A minibinder for a bacterial cysteine hydrolase

The surface we are looking at belongs to a bacterial cysteine hydrolase. It brings together both ends of the target chain, the end of a helix and several strands, with hydrophobic side chains lying among polar and charged ones. A helical minibinder of 64 residues covers it. Nothing here is measured: every structure and every effect on binding is a computed prediction.

The target sequence is: MEKAAIIVIDMQYDFVGEEAVIPCKSDPSLIENNKKLLAYARTNGIPVIYTQEIHRKNHVDFGRELDRSEPIHCVEGTRGVEILEELKPEPTDYVIQKRRYSAFFQTDLQVLLKGLGVNTIILTGAATDVCVRATATDAQQHDFYVIVPKECVAGTSQKQHEAALEHIDYVLGRVVGMDELMVG

The starting binder is: GRTFRSQEEMRAVLAEVLKEPGISPEDRATATHFNIFALYPNERHFPRIERELQEWLAEYAARQ

Predicted structure:
């Protein structure tokens, strides 16, 4: 039997808050849609895993993302690095801290997924065209089944968001409506 | 046992199971995971998933 988990990617103030330094384009209901899906997951025995992008105060562990358009963001000890209060992890949820776009890149995510017996991942969060897409790419390359509920992700622009969803649905997994997941 | 002709048919049956008011947390989780994977568009998995679901539904029915 295939088992699923939800990975909530980088729902942090610097990406999806009102004063986000890297604002992500979304349906006005993005936060509420994630709240509904996560409540459904917890009620229905689907593990919830959050990712939190976080960098040291001296900026030593930023990568190539600063070479172009991304400002300093998600620095430890700032409000910007915090996961939105409205989506605060529950004590039973898992949290994976990461330094790069993909949630698989140099993290213990695969160890956690193996321990949970998970081979299907439902990806939500931000950004559709950056961290979500990079994570979906790595997941597919490690033979995970990938599902993305389109109402639960936000991109860096509408154009980039739509292009990323098309790419994911073409070669990485399947893009669905959140109501197709939330049955029962 | 029951045979399913499509992933849509499997999801319809699982939706009815998920509506049952006394369903245990363990059974709800199992039905939910089956329902999620039934969304994945890969016909080569269908014969295996159908067999696994048929087996689980028989066990579920025996516990009712």
């Amino acid at each position: 039997m295939e088992k699923a988990a939800i990975i909530v990617i980088d729902m942090q103030y610097d990406f999806v808050g009102e004063e986000a330094v890297i604002p992500c384009k979304s349906d006005p209901s993005l936060i509420e849609n994630n709240k509904k899906l996560l409540a459904y997951a917890r009620t229905n025995g689907i593990p919830v895993i959050y990712t939190q992008e976080i960098h040291r105060k001296n900026h030593v562990d930023f990568g190539r993302e600063l070479d172009r358009s991304e400002p300093i963001h998600c620095v430890e000890g700032t409000r910007g690095v915090e996961i939105l209060e409205e989506l605060k992890p529950e004590p039973t949820d898992y949290v994976i801290q990461k330094r790069r776009y993909s949630a698989f890149f140099q993290t213990d995510l695969q160890v956690l997924l193996k321990g949970l017996g998970v081979n299907t991942i439902i990806l939500t969060g931000a950004a559709t065209d950056v961290c979500v897409r990079a994570t979906a790419t790595d997941a597919q390359q490690h033979d995970f089944y990938v599902i993305v509920p389109k109402e639960c992700v936000a991109g860096t622009s509408q154009k980039q968001h739509e292009a990323a969803l098309e790419h994911i649905d073409y070669v990485l997994g399947r893009v669905v409506g959140m109501d197709e997941l939330m049955v029962g | 046992g029951r045979t399913f002709r499509s992933q849509e048919e499997m999801r319809a049956v699982l939706a009815e199971v998920l509506k049952e008011p006394g369903i245990s947390p363990e059974d709800r989780a199992t039905a939910t995971h089956f329902n999620i994977f039934a969304l994945y568009p890969n016909e080569r998995h269908f014969p295996r998933i159908e067999r696994e679901l048929q087996e689980w539904l028989a066990e579920y029915a025996a516990r009712q």

The binder's second helix makes most of the contacts, running from the target's Asn44 across Ile46 and Ile122 to Leu181 and Tyr145. Its first helix lies by the target's C-terminus, and its third by Met1 and Glu2. We compare each design with the parent sequence, meaning the best one so far.

1. What changing the binder's asparagine 35 to phenylalanine does, basically, is boost predicted binding. In this second-helix position, asparagine touches only the target's Val183, while the ring reaches Leu181 and Met182 too. The binder's Ala15 and Lys19 also settle against Val183, although Arg28 loses its hydrogen bond to the target's Asn44 and some packing goes elsewhere. A greasy side chain presumably suits this greasy tail, and we carry it forward.

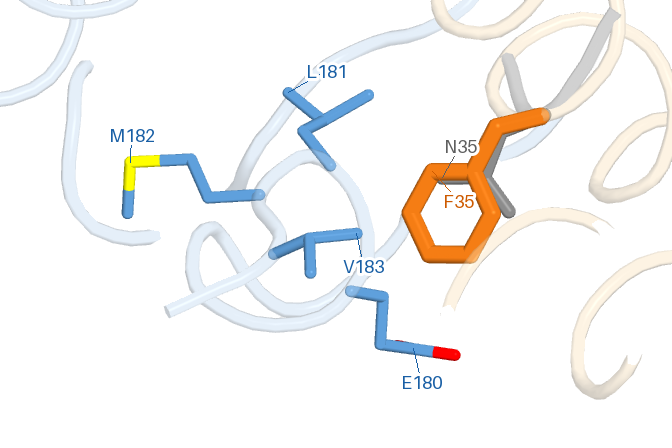
Asparagine 35 to phenylalanine beside the target's Leu181, Met182 and Val183, with the old side chain gray, the new one orange and target residues blue. Only one of the repeated predictions is pictured each time, with dashes for its possible hydrogen bonds; a bond that most other predictions lack is treated as absent in the text.

2. Introducing proline 41 to phenylalanine and isoleucine 49 to leucine keeps the binder's predicted affinity about the same. The loop proline rests on the target's Arg174, which the ring only grazes. In the third helix, position 49 goes from brushing the target's Glu2 to having no lasting contact. Small packing gains nearby may offset these losses. The parent sequence stays.

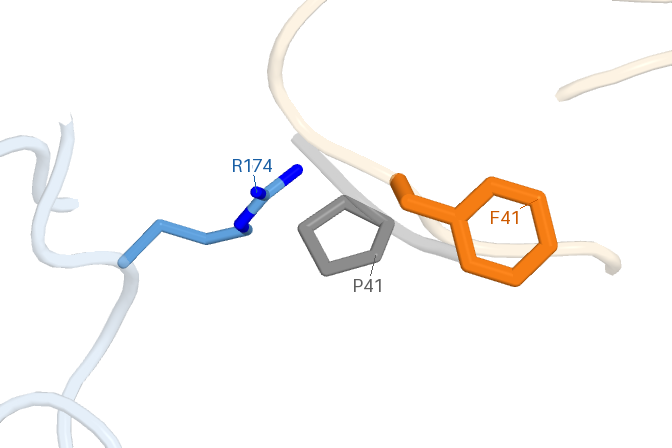
Proline 41 to phenylalanine, with the target's Arg174.

3. After changing isoleucine 36 to arginine and arginine 48 to asparagine, the binder is predicted to bind far more loosely. Ile36 sits against the target's Ile46, Ile122 and Leu181, and Arg48 forms a salt bridge with its Glu2. The variant cannot be placed reliably on the target. Burying a charge and removing an ion pair could each be costly, and we cannot separate them here.

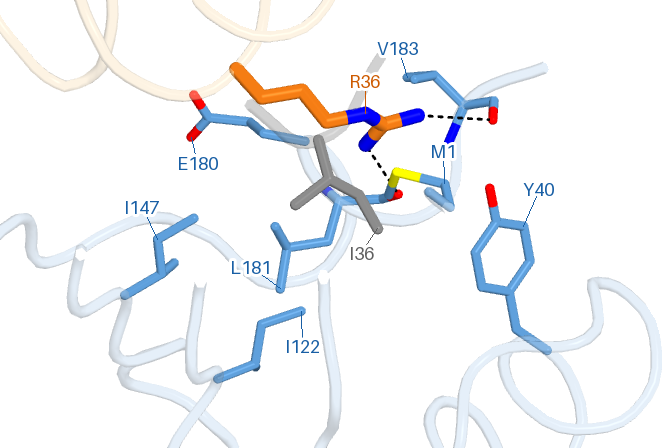
Isoleucine 36 to arginine, with the target's Ile122, Ile147 and Leu181.

4. Here we examine arginine 28 to alanine. Predicted binding is greatly diminished by it. The arginine, early in the second helix, lies against the target's Asn44, and with alanine no dependable binding arrangement emerges. That modest contact hardly explains so large a loss.

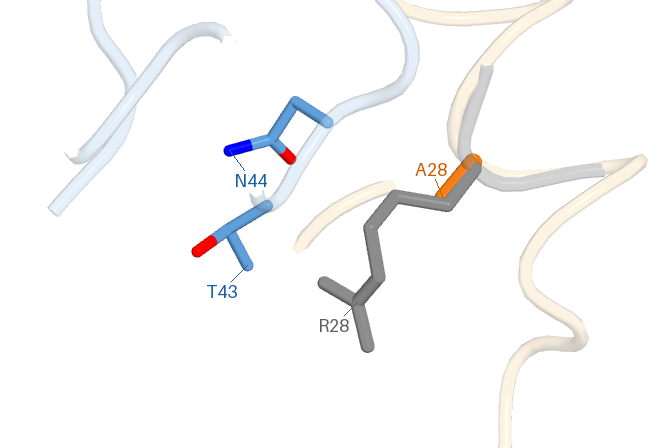
Arginine 28 to alanine, overlaid on the parent's pose, near the target's Thr43 and Asn44.

5. If we change histidine 33 to asparagine, the binder is expected to bind the target better. The histidine packs against the target's Lys3, Ala4 and Ile46 and hydrogen bonds to the backbone of Ala4 and Gly45. Asparagine keeps just the Lys3 contact and the bond to Ala4, while the binder's Ile36 regains its packing against Ala4. Perhaps the smaller side chain lets the helix seat more comfortably. This becomes the parent sequence.

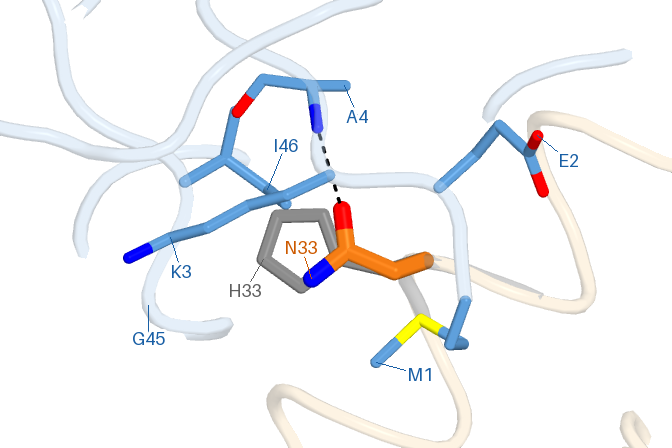
Histidine 33 to asparagine, with the target's Lys3, Ala4, Gly45 and Ile46.

6. What changing that asparagine 33 to tryptophan does is sharply reduce predicted binding. The indole touches the target's Glu2, Lys3 and Ala4 and hydrogen bonds to Asn119 and Thr120, but the backbone bond to Ala4 disappears. Its neighbors suffer too: Thr32 loses its hydrogen bond to the target's Asn44, Phe34 leaves Met1, and Ile36 leaves Ala4. The bulky ring seems to make its own contacts at the expense of the helix.

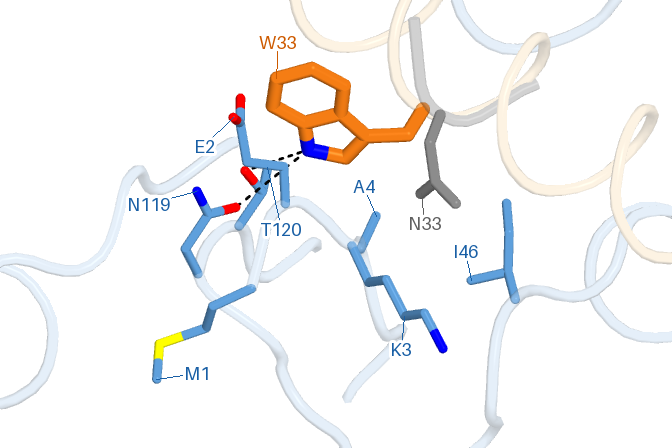
Asparagine 33 to tryptophan, with the target's Lys3, Ala4, Asn119 and Thr120.

7. Introducing arginine 28 to phenylalanine lowers the predicted affinity a great deal. Where arginine leans on the target's Asn44, we now have no trustworthy pose to inspect. Since alanine fares similarly, size alone is apparently not the issue. Arginine's charge or flexible reach may matter.

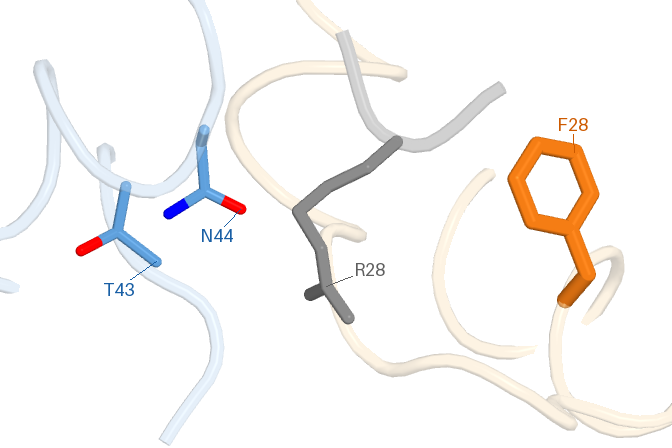
Arginine 28 to phenylalanine, overlaid on the parent's pose, near the target's Thr43 and Asn44.

8. After changing phenylalanine 34 to isoleucine and phenylalanine 35 to tyrosine, the binder is predicted to bind more loosely. Position 34 still touches the target's Met1, though the binder's Glu52 loses its hydrogen bond to that residue's backbone. Tyr35 keeps Val183 but gives up Leu181 and Met182. The hydroxyl may sit poorly against the hydrophobic tail, but either change could be responsible.

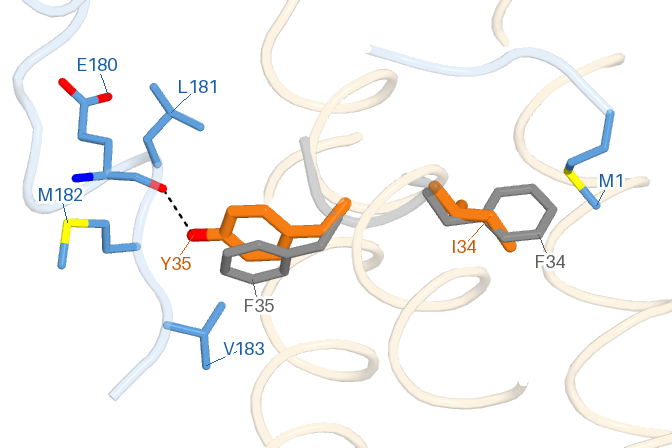
Phenylalanine 34 to isoleucine and phenylalanine 35 to tyrosine, with the target's Met1, Leu181, Met182 and Val183.

9. Here we look at glutamine 54 to arginine. Modelled binding is essentially unaffected by it. Neither side chain at this third-helix position stays in contact with the target, so the new charge probably has no partner there. We keep the glutamine.

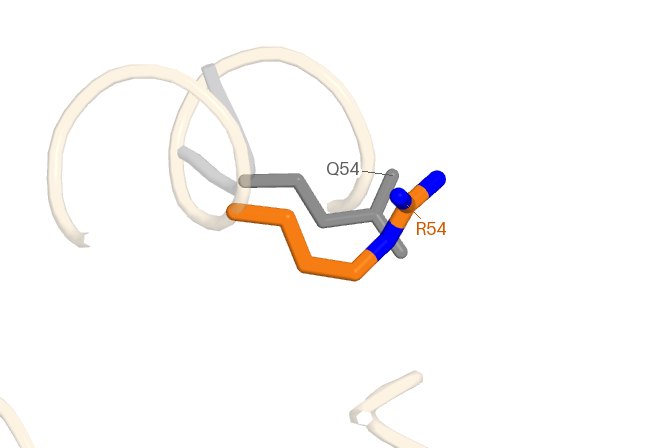
Glutamine 54 to arginine, with no target residue close enough to draw.

10. If we change arginine 28 to asparagine and alanine 29 to histidine, the binder is predicted to bind far worse. In the parent, Arg28 contacts the target's Asn44, and Ala29 just brushes Asn44 and Gly45. The variant finds no convincing placement. Histidine might crowd that spot, but replacing Arg28 alone already causes losses this large.

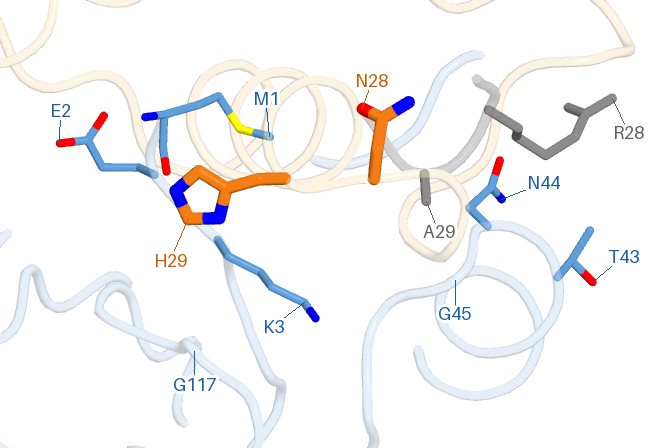
Arginine 28 to asparagine and alanine 29 to histidine, overlaid on the parent's pose, near the target's Thr43, Asn44 and Gly45.

11. What isoleucine 36 to valine and glutamate 52 to tryptophan do together is reduce predicted binding. Valine holds on to the target's Ile122 and Leu181 but no longer reaches Ala4 or Ile46. Trp52 packs against the target's Met1 and Glu2, removing a close approach of negative charges but also the hydrogen bond to Met1. An underfilled hydrophobic patch is a plausible cause, although the valine is not tested alone.

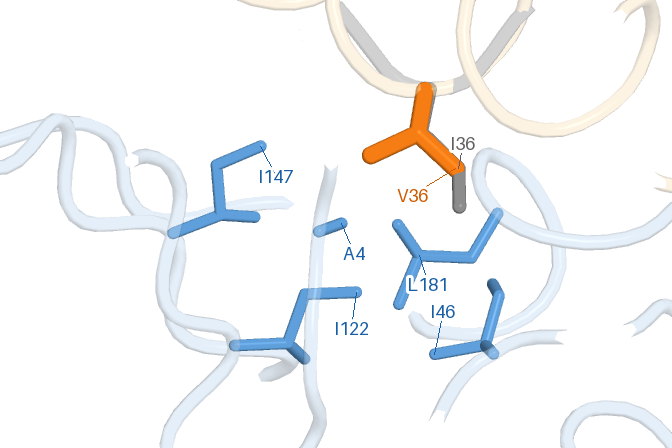
Isoleucine 36 to valine, with the target's Ala4, Ile46, Ile122 and Leu181.

12. Introducing proline 41 to alanine and proline 47 to aspartate raises the predicted affinity. Alanine makes less contact with the target's Arg174 than proline does, and position 47, in the third helix, has no persistent contact either way. The gains are next door: the binder's Tyr40 adds the target's Val146 and Ile147, and Leu39 adds Val176. Removing one or both prolines may let the backbone adjust. We carry both changes forward.

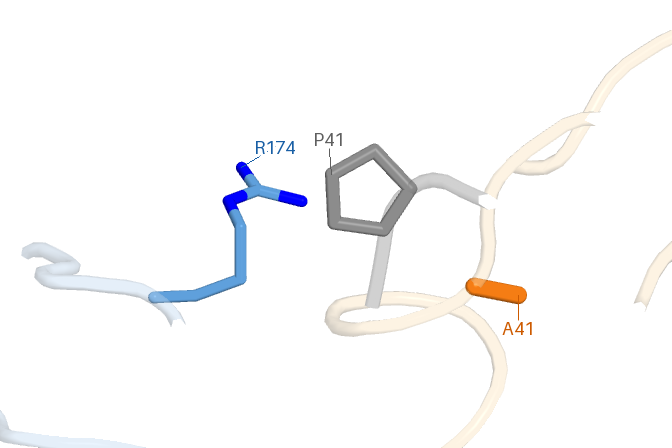
Proline 41 to alanine, with the target's Arg174.

13. After changing asparagine 42 to glycine, the binder is expected to bind much as before. This loop position makes no regular contact with the target in either form, and the added flexibility brings no evident benefit. The parent sequence stands.

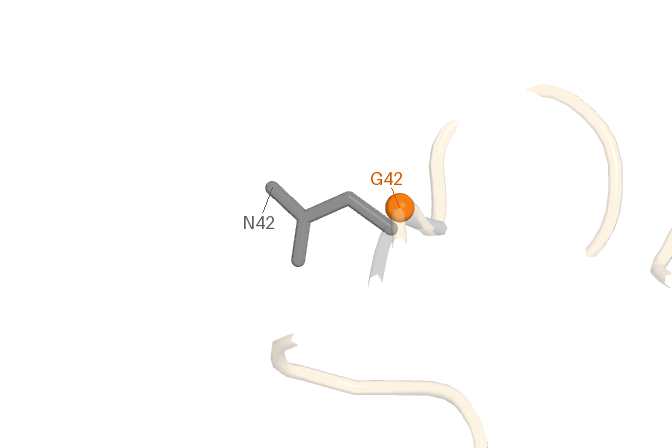
Asparagine 42 to glycine, with no target residue near enough to show.

14. Here we take the binder's leucine 39 to aspartate and tyrosine 40 to phenylalanine. Computed binding is severely diminished by the pair. Asp39 keeps the backbone hydrogen bond to the target's Arg174, but loses the packing against Val176, Glu180 and Leu181 and brings a negative charge close to Glu180. Phe40 keeps most of tyrosine's contacts, missing only Val146. The aspartate looks the likelier cause, though that is an inference.

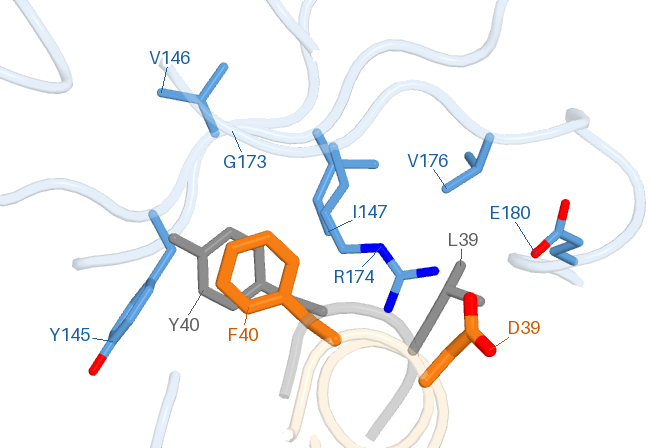
Leucine 39 to aspartate and tyrosine 40 to phenylalanine, with the target's Tyr145, Val146, Arg174, Val176 and Glu180.

15. If we change asparagine 33 to lysine and phenylalanine 35 to leucine, the binder is expected to bind much worse. Asn33 bonds to the target's Ala4 backbone and Phe35 covers its tail, but the variant's position is too uncertain to read contacts from. Lysine may be repelled by the target's Lys3, and leucine may cover less surface. Either could contribute.

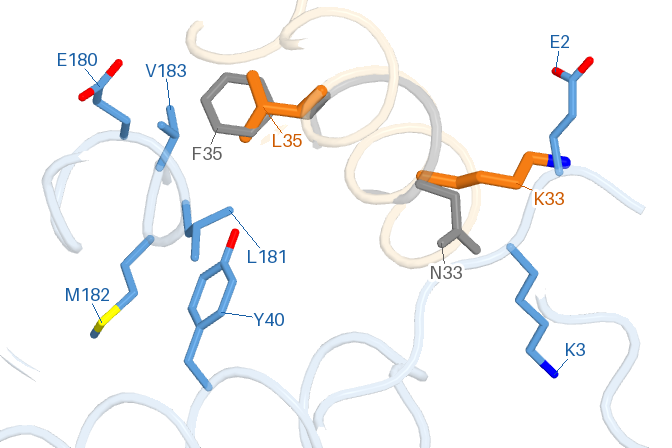
Asparagine 33 to lysine and phenylalanine 35 to leucine, with the target's Lys3, Leu181, Met182 and Val183.

The best overall is design 12, which carries Asn33, Phe35, Ala41 and Asp47. It is predicted to bind far better than the starting binder, with a confidently modelled interface.

Its sequence is: GRTFRSQEEMRAVLAEVLKEPGISPEDRATATNFFIFALYANERHFDRIERELQEWLAEYAARQ

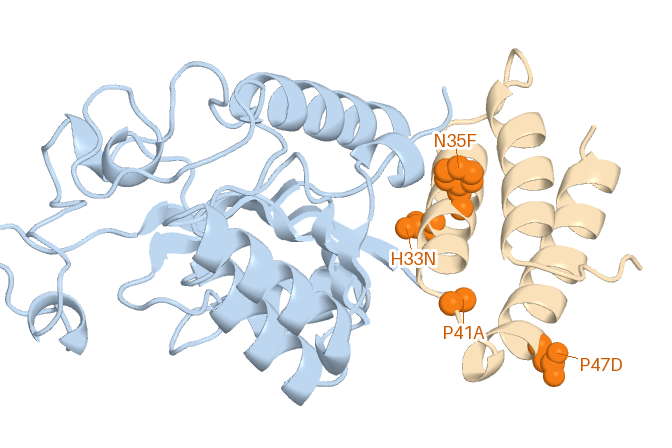
The final complex, with the target pale blue, the binder pale orange and the side chains that differ from the start as orange spheres.

So what does this target want? The predictions favor a hydrophobic face on the binder's second helix: phenylalanine at 35 against the target's Leu181 to Val183, isoleucine at 36 against Ile46 and Ile122, leucine at 39 by Val176, and an aromatic ring at 40 by Tyr145. Around that face, they favor a compact hydrogen-bonding side chain at 33 for the target's Ala4 backbone, and arginine at 28 by Asn44. The better designs also retain Arg48 opposite the target's Glu2, and replacing the prolines at 41 and 47 together with alanine and aspartate helps.

The predictions argue against bulk at 33 and against replacing Arg28. On the evidence of paired changes only, we would also avoid charge at 33, 36 or 39, a shorter side chain at 36, and tyrosine or leucine at 35.